The surface this nanobody covered on its target, a DNA packaging protein (possibly one domain of it), was the exposed side of a helix and the edge of a neighbouring loop. The helix offered mostly hydrophobic and small side chains, with a lysine near one end, while the loop was more polar. No experimental measurements were used, so all structures and binding effects here are computational predictions.

Target sequence: MTVTVEDMRVMLNLDDDEGEKLLLVYIASATSFVKKAISTEADDAFFDRDDVAPLFKTAVMARTGTLYTYRVDTGDSSTYPIDATTNSIVGQLRGVYAVYAEEEANG

Starting nanobody: QVQLQESGGGLVQPGGSLRLSCAASGSSISRYVAGWYRQAPGKQREPVAISFGGTPLFYAEPVKGRFTISRDNAQNKVYLQMNSLKPEDTAVYYCWLLNKRTGEDSWGQGTQVTVSS

Structure prediction before any mutation:
């Protein structure tokens, strides 16, 4: 499941042609942020798991919405506040990743 | 309105390296998403590398691990370090800035990179 510009337009109640270039960049920024917040070691296979992908998509959408709302700020995207939804999901998926990574190491 | 000028292109042998530079004027690059696109003959322009702030957001799959985007806000420049170059990397490379507030983008004139023995 990949977050799309249309997903964000629906979520943010935007016009059909609004913000395409910005939303694409903010989706990419949020995706990178959420992945790194869960694990700097995880590969795409982890994020494509059926028990991970829907939560991951939700977190990316929540983060993207925050970035878009505060786009007038000039700072690095990593300095924007983490919303409660993103923070909760990151915490859950860190736990899922820890179990996944331990199982891979033990064999 | 920001103006962009690329440099650093040229002819290089396979396995070689080049560093592209993009000098910006008229506005601070800190207000922009920065990136590099490329266009090979007969193909559509495609994104190569994009950074937000100082953080790389995207590398095209064929260039991952070989290319590195960076920026220097003090010098108002964006860079693309290209290592382990392949003939498939032959293209015109364009500097691209996207205004974070307005969503308007700006393009350089392009610089030719040719990888051939």
């Amino acid at each position: 499941m990949t977050v799309t510009v249309e997903d964000m337009r629906v979520m943010l109640n935007l016009d059909d042609d609004e913000g395409e270039k910005l939303l694409l960049v903010y989706i990419a920024s949020a995706t990178s942020f959420v992945k790194k917040a869960i694990s700097t070691e995880a590969d795409d296979a982890f994020f494509d798991r059926d028990d991970v992908a829907p939560l991951f998509k939700t977190a990316v959408m929540a983060r993207t919405g925050t970035l878009y709302t505060y786009r007038v700020d000039t700072g690095d995207s990593s300095t924007y506040p983490i919303d409660a939804t993103t923070n909760s999901i990151v915490g859950q998926l860190r736990g899922v990743y820890a179990v996944y990574a331990e199982e891979e190491a033990n064999g | 309105q920001v103006q962009l000028q690329e440099s650093g292109g040229g002819l290089v042998q396979p396995g070689g390296s080049l560093r592209l530079s993009c000098a910006a004027s008229g506005s601070s690059i800190s207000r922009y998403v920065a990136g590099w696109y490329r266009q090979a003959p007969g193909k559509q322009r495609e994104p190569v590398a994009i950074s937000f702030g100082g953080t790389p957001l995207f590398y095209a799959e064929p260039v991952k691990g070989r290319f590195t985007i960076s920026r220097d806000n003090a010098q108002n420049k964006v860079y693309l370090q290209m290592n382990s170059l392949k003939p498939e990397d032959t293209a015109v490379y364009y500097c691209w800035l996207l205004n974070k507030r307005t969503g308007e983008d700006s393009w350089g004139q392009g610089t030719q990179v040719t990888v051939s023995s």

Residues are numbered sequentially along each chain, not by an antibody scheme. At the start, binder Val33, Phe52 and Leu98 converged on target Val25, and binder Asp105 formed a salt bridge with target Lys21. Each candidate carried two changes to the binder and was compared with the parent sequence, the best design up to that point.

The first candidate combined Leu57→Ile and Gly103→Phe. In CDR2, Leu57 had rested on target Ala28 and Ser29, while Gly103 in CDR3 had grazed target Lys21 and Leu22. This form was predicted to grip the target less tightly. It had no reliable placement, so any difficulty with the branched isoleucine or the added ring remained conjecture.

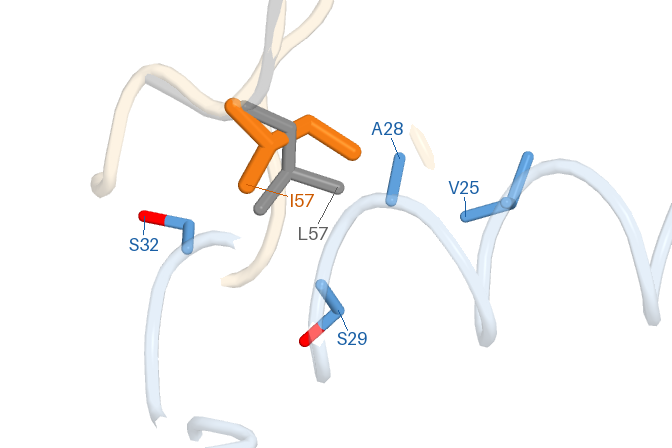
Leu57→Ile laid onto the parent's pose near target Val25, Ala28, Ser29 and Ser32, with the old side chain gray, the new one orange and target residues blue. Dashes in these pictures mark polar contacts in a single prediction; the text counts only contacts that most of the models share.

Leu57→Asp came with Asp105→Ala, altering the leucine over target Ala28 and Ser29 and the acid paired with target Lys21. One would expect this variant to bind more weakly than the parent. Its position was uncertain, but alanine cannot form a salt bridge, and aspartate is a poor substitute in hydrophobic packing.

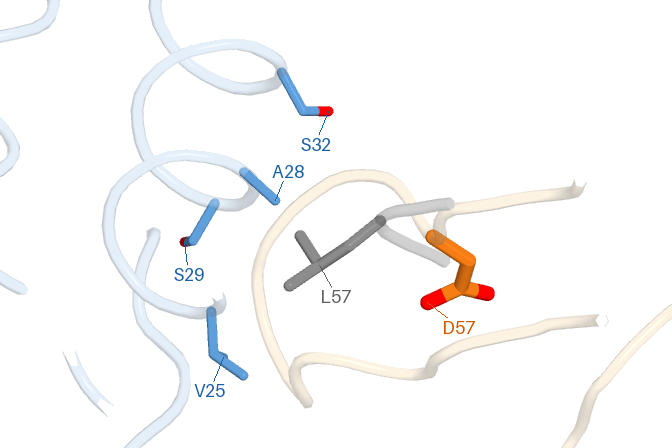
Leu57→Asp laid onto the parent's pose beside target Val25, Ala28, Ser29 and Ser32.

Ser30→Ala and Asp105→Ser changed a CDR1 residue that had brushed target Thr74 and, again, the partner of target Lys21. The modelled association was disfavored relative to the parent, with no dependable pose. Both replacements of Asp105 had removed its charge, suggesting that the salt bridge mattered, although neither was tested alone.

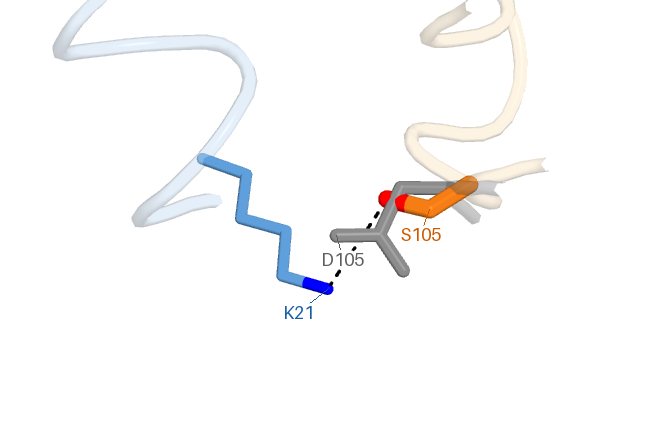
Asp105→Ser beside target Lys21.

Gly53→Tyr and Gly103→Leu added side chains where the binder had only skimmed the target, at Asp76 and at Lys21 and Leu22 respectively. The pair seemed to hurt predicted binding. No trustworthy pose emerged to show why, though replacing two glycines could have restricted the shapes of both loops.

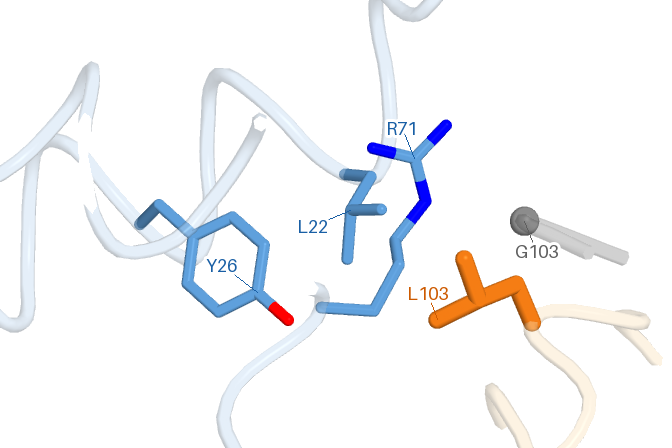
Gly103→Leu with target Leu22, Tyr26 and Arg71.

Following Gly53→Ile, near target Asp76, and Leu57→Asp, over target Ala28 and Ser29, the complex showed impaired computed binding. Its arrangement was unresolved. The pair may have inverted the local chemistry, putting a hydrophobic group by the polar loop and a charge against the helix.

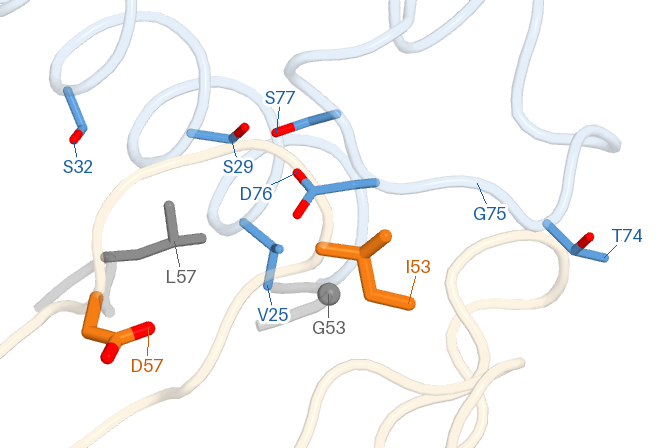
Leu57→Asp and Gly53→Ile laid onto the parent's pose, with target Val25, Ser29, Ser32 and Thr74 to Ser77.

Gly53→Leu was paired with Leu98→Asn. The glycine had lain at the edge of target Asp76, and the CDR3 leucine had pressed against target Lys21 and Val25. This form was predicted to hold the target less tightly and could not be placed with confidence. A polar amide plausibly made a poorer cover for that largely nonpolar patch.

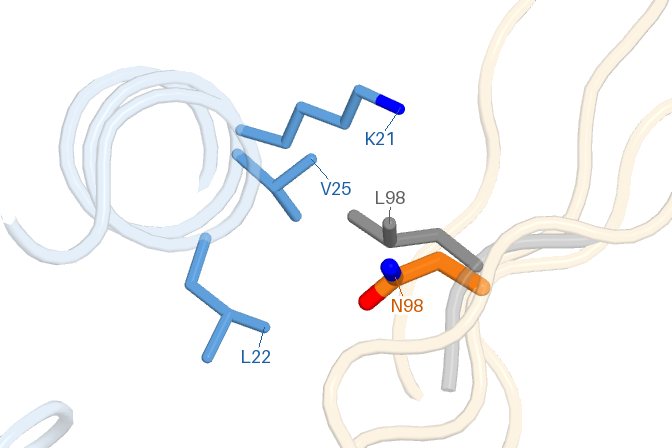
Leu98→Asn laid onto the parent's pose at target Lys21, Leu22 and Val25.

Gly53→Thr and Arg101→Tyr altered two marginal contacts, the first with target Asp76 and the second with target Leu22, Arg71 and Val72. Weaker binding than the parent's was expected. No credible pose resulted, and such faint original contacts did not explain the loss.

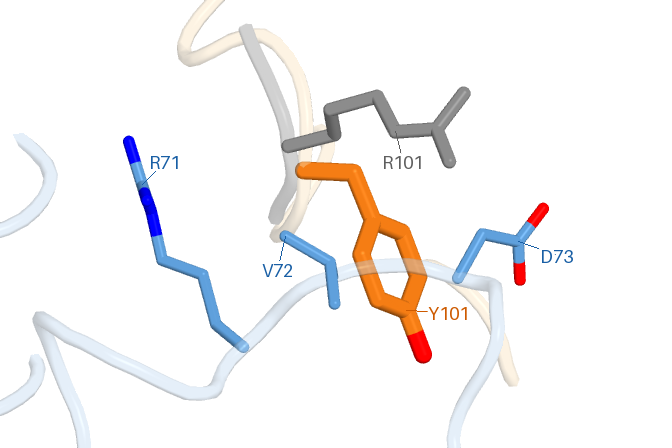
Arg101→Tyr beside target Arg71, Val72 and Asp73.

Leu98→Ile and Gly103→Leu both lay in CDR3, where Leu98 had covered target Lys21 and Val25 and Gly103 had sat just within reach of Lys21 and Leu22. The computed association was less favorable than the parent's, and the pose was uncertain. Earlier branching at position 98 or extra bulk at 103 might have disturbed the fit.

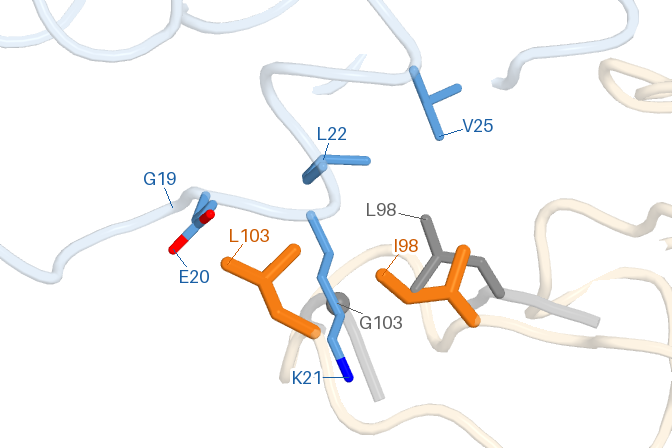
Leu98→Ile and Gly103→Leu with target Gly19 to Leu22 and Val25.

Phe52→Trp enlarged a CDR2 ring that had contacted target Val25, Tyr26 and Ser77, while Thr102→Ile replaced a residue glancing off target Leu22. In the prediction, the pair appeared to harm binding. The indole may have been too large, but no firm pose supported that reading. The starting nanobody remained the parent.

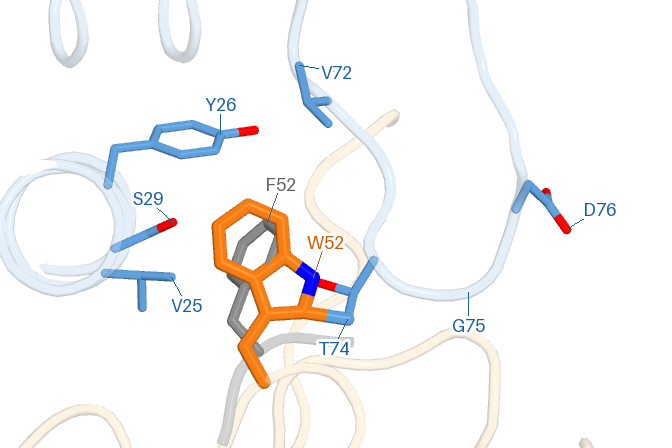
Phe52→Trp among target Val25, Tyr26, Ser29, Val72 and Thr74 to Asp76.

Gly53→Arg and Lys100→Glu replaced the glycine near target Asp76 and a CDR3 lysine whose backbone had hydrogen-bonded to target Tyr26. The complex showed greatly improved predicted binding, and both changes were carried forward. Glu100 lay against target Leu22 and Tyr26 and hydrogen-bonded to the latter. Arg53 made only light contact with target Leu67 and Arg71, and binder Leu57 gained packing on Val25. A carboxylate can accept a hydrogen bond from tyrosine and probably suited the vicinity of Arg71 better than lysine, although the two changes were not separated.

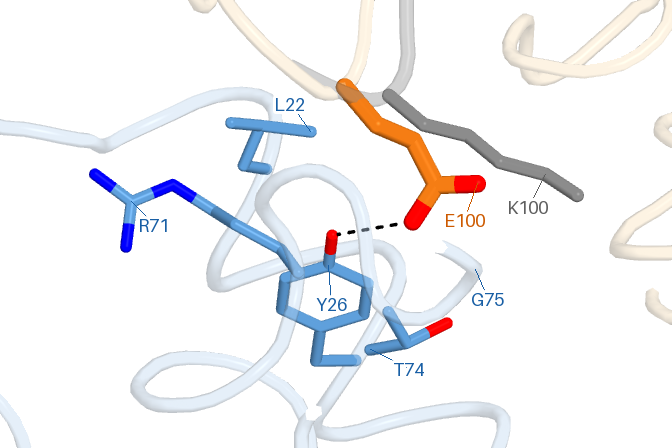
Lys100→Glu with target Leu22, Tyr26, Arg71, Thr74 and Gly75.

Next came Phe52→Ser and Leu98→Ile. In the new parent, Phe52 had covered target Val25, Tyr26 and Ser29, and Leu98 had met target Lys21 and Leu22. One would expect this variant to bind more weakly. Ile98 kept those partners, but the pose shifted, Ser52 touched target Thr74 instead, and Glu100 lost Tyr26. Binder Glu61 also approached the like-charged target Asp44. New salt bridges from Arg53 to target Asp73 and Asp76 apparently could not compensate for the weakened hold on the helix.

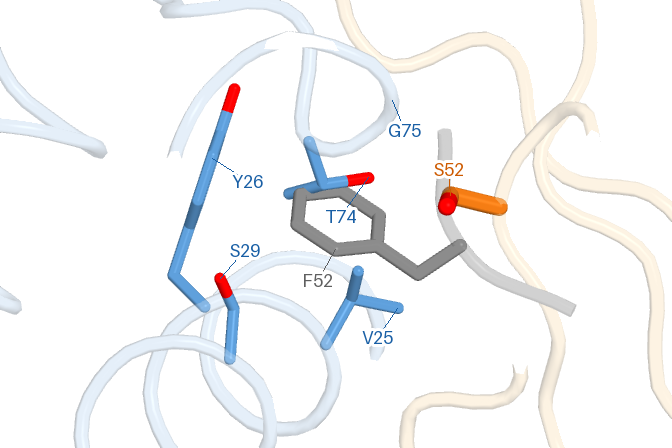
Phe52→Ser with target Val25, Tyr26, Ser29, Thr74 and Gly75.

Ile50→Trp and Phe58→Val changed two CDR2 residues that had made no consistent target contact. The modelled association was favored over the parent's, and this candidate became the parent sequence. Trp50 reached target Val25 and Ala28, and Val58 also met Ala28. Binder Leu57 left the helix, but binder Trp96, Pro56 and Arg31 gained contacts with target Val25, Phe33 and the Gly75 backbone, respectively. Enlarging one side chain while shrinking the other probably gave a closer fit around the small alanine.

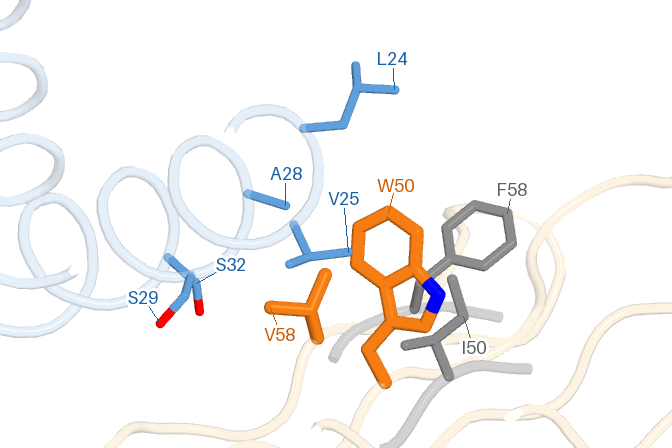
Ile50→Trp and Phe58→Val along target Leu24, Val25, Ala28, Ser29 and Ser32.

Arg31→Lys was combined with Leu98→Ala. The CDR1 arginine had hydrogen-bonded to the backbone of target Asp73 and Gly75, and the leucine had spanned target Lys21, Leu22 and Val25. The pair seemed to hurt computed binding. Lys31 merely brushed Gly75 and Ala98 only grazed Leu22, though Trp50, Val58 and Trp96 added helix contacts. Lysine kept the charge but lacked arginine's multiple hydrogen-bonding nitrogens, and alanine was probably too short.

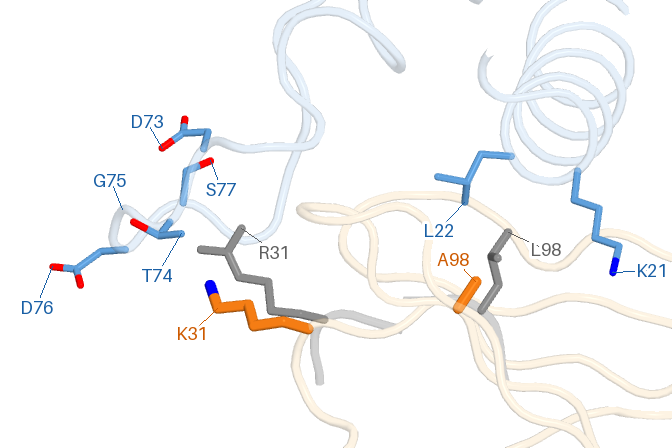
Arg31→Lys and Leu98→Ala with target Lys21, Leu22 and Asp73 to Ser77.

Arg31→Asn and Glu100→Arg altered the arginine holding the target loop's backbone and the glutamate, which by now hydrogen-bonded to target Tyr26 and Tyr80 and, through its own backbone, to Arg71. The complex showed severely impaired predicted binding and no reliable pose. Asparagine likely lacked the reach, while a positive charge at position 100 could have repelled Arg71 and could not replace glutamate as a hydrogen-bond acceptor.

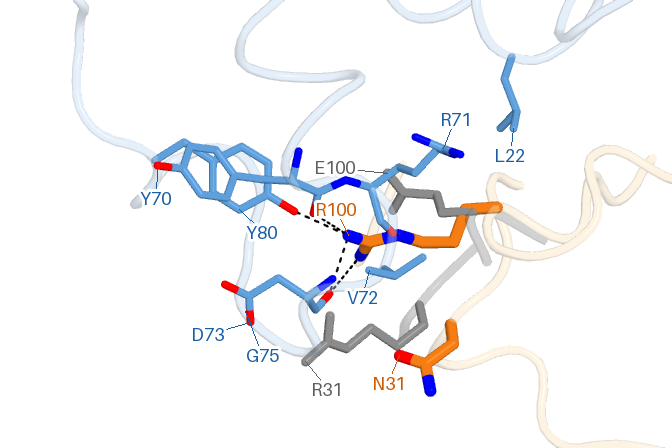
Glu100→Arg and Arg31→Asn with target Leu22, Tyr70 to Asp73, Gly75 and Tyr80.

Phe52→Asp and Val58→Ala replaced residues resting on target Val25 and Ser29 and on Ala28, respectively. This form was predicted to grip less tightly. Ala58 still reached Ala28 and Asp52 hydrogen-bonded to target Tyr80, but binder Arg31, Pro56 and Leu98 lost contacts with Gly75, Phe33 and Val25. As with serine, a small polar residue at position 52 seemed a poor exchange for hydrophobic cover of the helix.

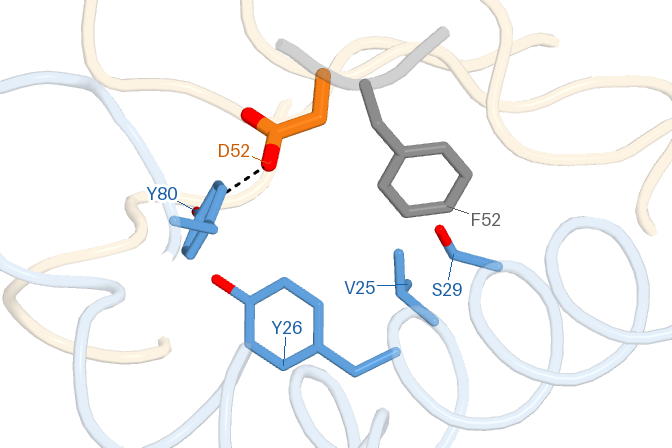
Phe52→Asp with target Val25, Tyr26, Ser29 and Tyr80.

Arg31→Thr and Glu100→Trp revisited the bonds to the target's Asp73 and Gly75 backbone and to its Tyr26, Tyr80 and Arg71. Binding was expected to be weaker than the parent's. Thr31 made no lasting contact, whereas Trp100 spread across target Val25, Tyr26, Ser29, Leu67, Val72 and Asp73, with hydrogen bonds to Tyr26 and the Val72 backbone. The pose shifted and Phe52 lost its helix packing, so the large ring may have displaced useful contacts in making its own.

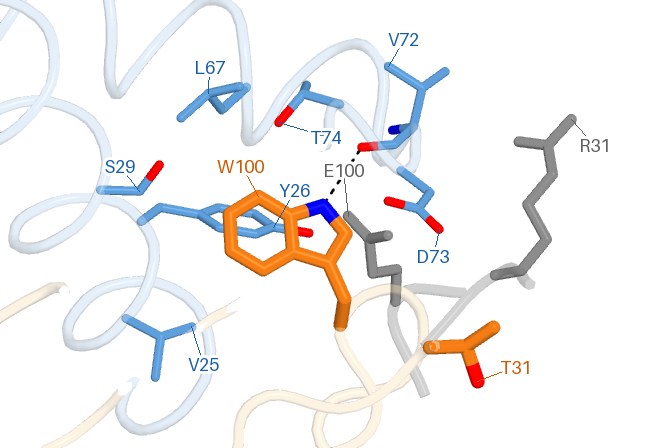
Glu100→Trp and Arg31→Thr with target Val25, Tyr26, Ser29, Leu67 and Val72 to Thr74.

Phe52→Leu and Pro56→Leu changed the ring on target Val25 and Ser29 and the proline against target Phe33. The computed association was favored over the parent's, and both changes were kept. Leu52 retained the ring's partners and added Tyr26, while Leu56 settled against target Tyr80. Val58 gained Ser29, although Leu98 lost Val25. The flexible leucines may have fitted better between helix and loop, but neither could be credited alone.

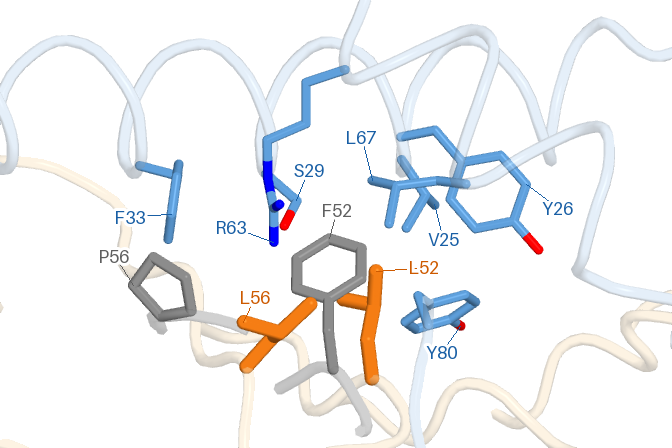
Phe52→Leu and Pro56→Leu with target Val25, Tyr26, Ser29, Phe33, Arg63, Leu67 and Tyr80.

That candidate was the best overall, carrying Ile50→Trp, Phe52→Leu, Gly53→Arg, Pro56→Leu, Phe58→Val and Lys100→Glu. It was predicted to bind far better than the start, with moderate confidence in the modelled interface.

Final nanobody: QVQLQESGGGLVQPGGSLRLSCAASGSSISRYVAGWYRQAPGKQREPVAWSLRGTLLVYAEPVKGRFTISRDNAQNKVYLQMNSLKPEDTAVYYCWLLNERTGEDSWGQGTQVTVSS

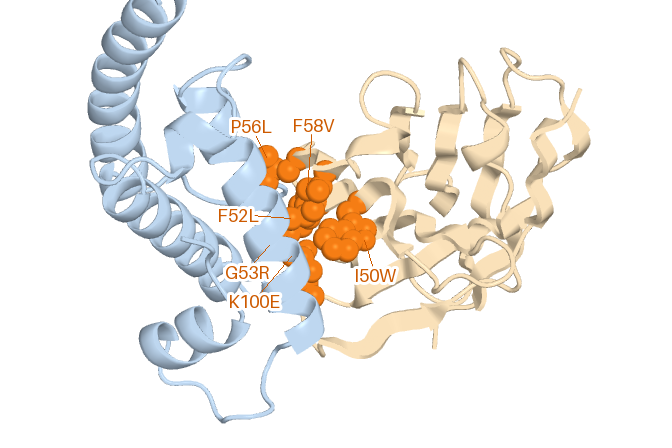
The whole final complex, with the target pale blue, the binder pale orange and side chains that differ from the start as orange spheres.

The predictions favored hydrophobic cover of the target helix, centred on Val25, which binder Val33, Trp50, Leu52 and Trp96 surrounded. They favored a large aromatic at position 50 paired with a compact valine at 58 around target Ala28, a medium hydrophobic residue at 52, and leucine at 98 over target Lys21 and Leu22, with Asp105 supplying the salt bridge to Lys21.

Toward the target loop, they favored well-placed hydrogen bonds. Binder Glu100 linked target Tyr26 and Tyr80, Arg31 held the backbone of Asp73 and Gly75, and Arg53 held that of Tyr70 and Arg71. Arg53 and Leu56 also packed against Tyr80, while binder Gly54 paired backbone to backbone with target Ser78.

Because changes always came in pairs, the cautions for individual positions were inferences. The predictions argued against small polar residues or tryptophan at 52, positive charge or a bulky ring at 100, hydrophobic bulk at 53 or 103, and replacing Arg31, Leu98 or Asp105. They also disfavored new salt bridges or broader contact gained at the expense of the existing packing around target Val25 and Tyr26.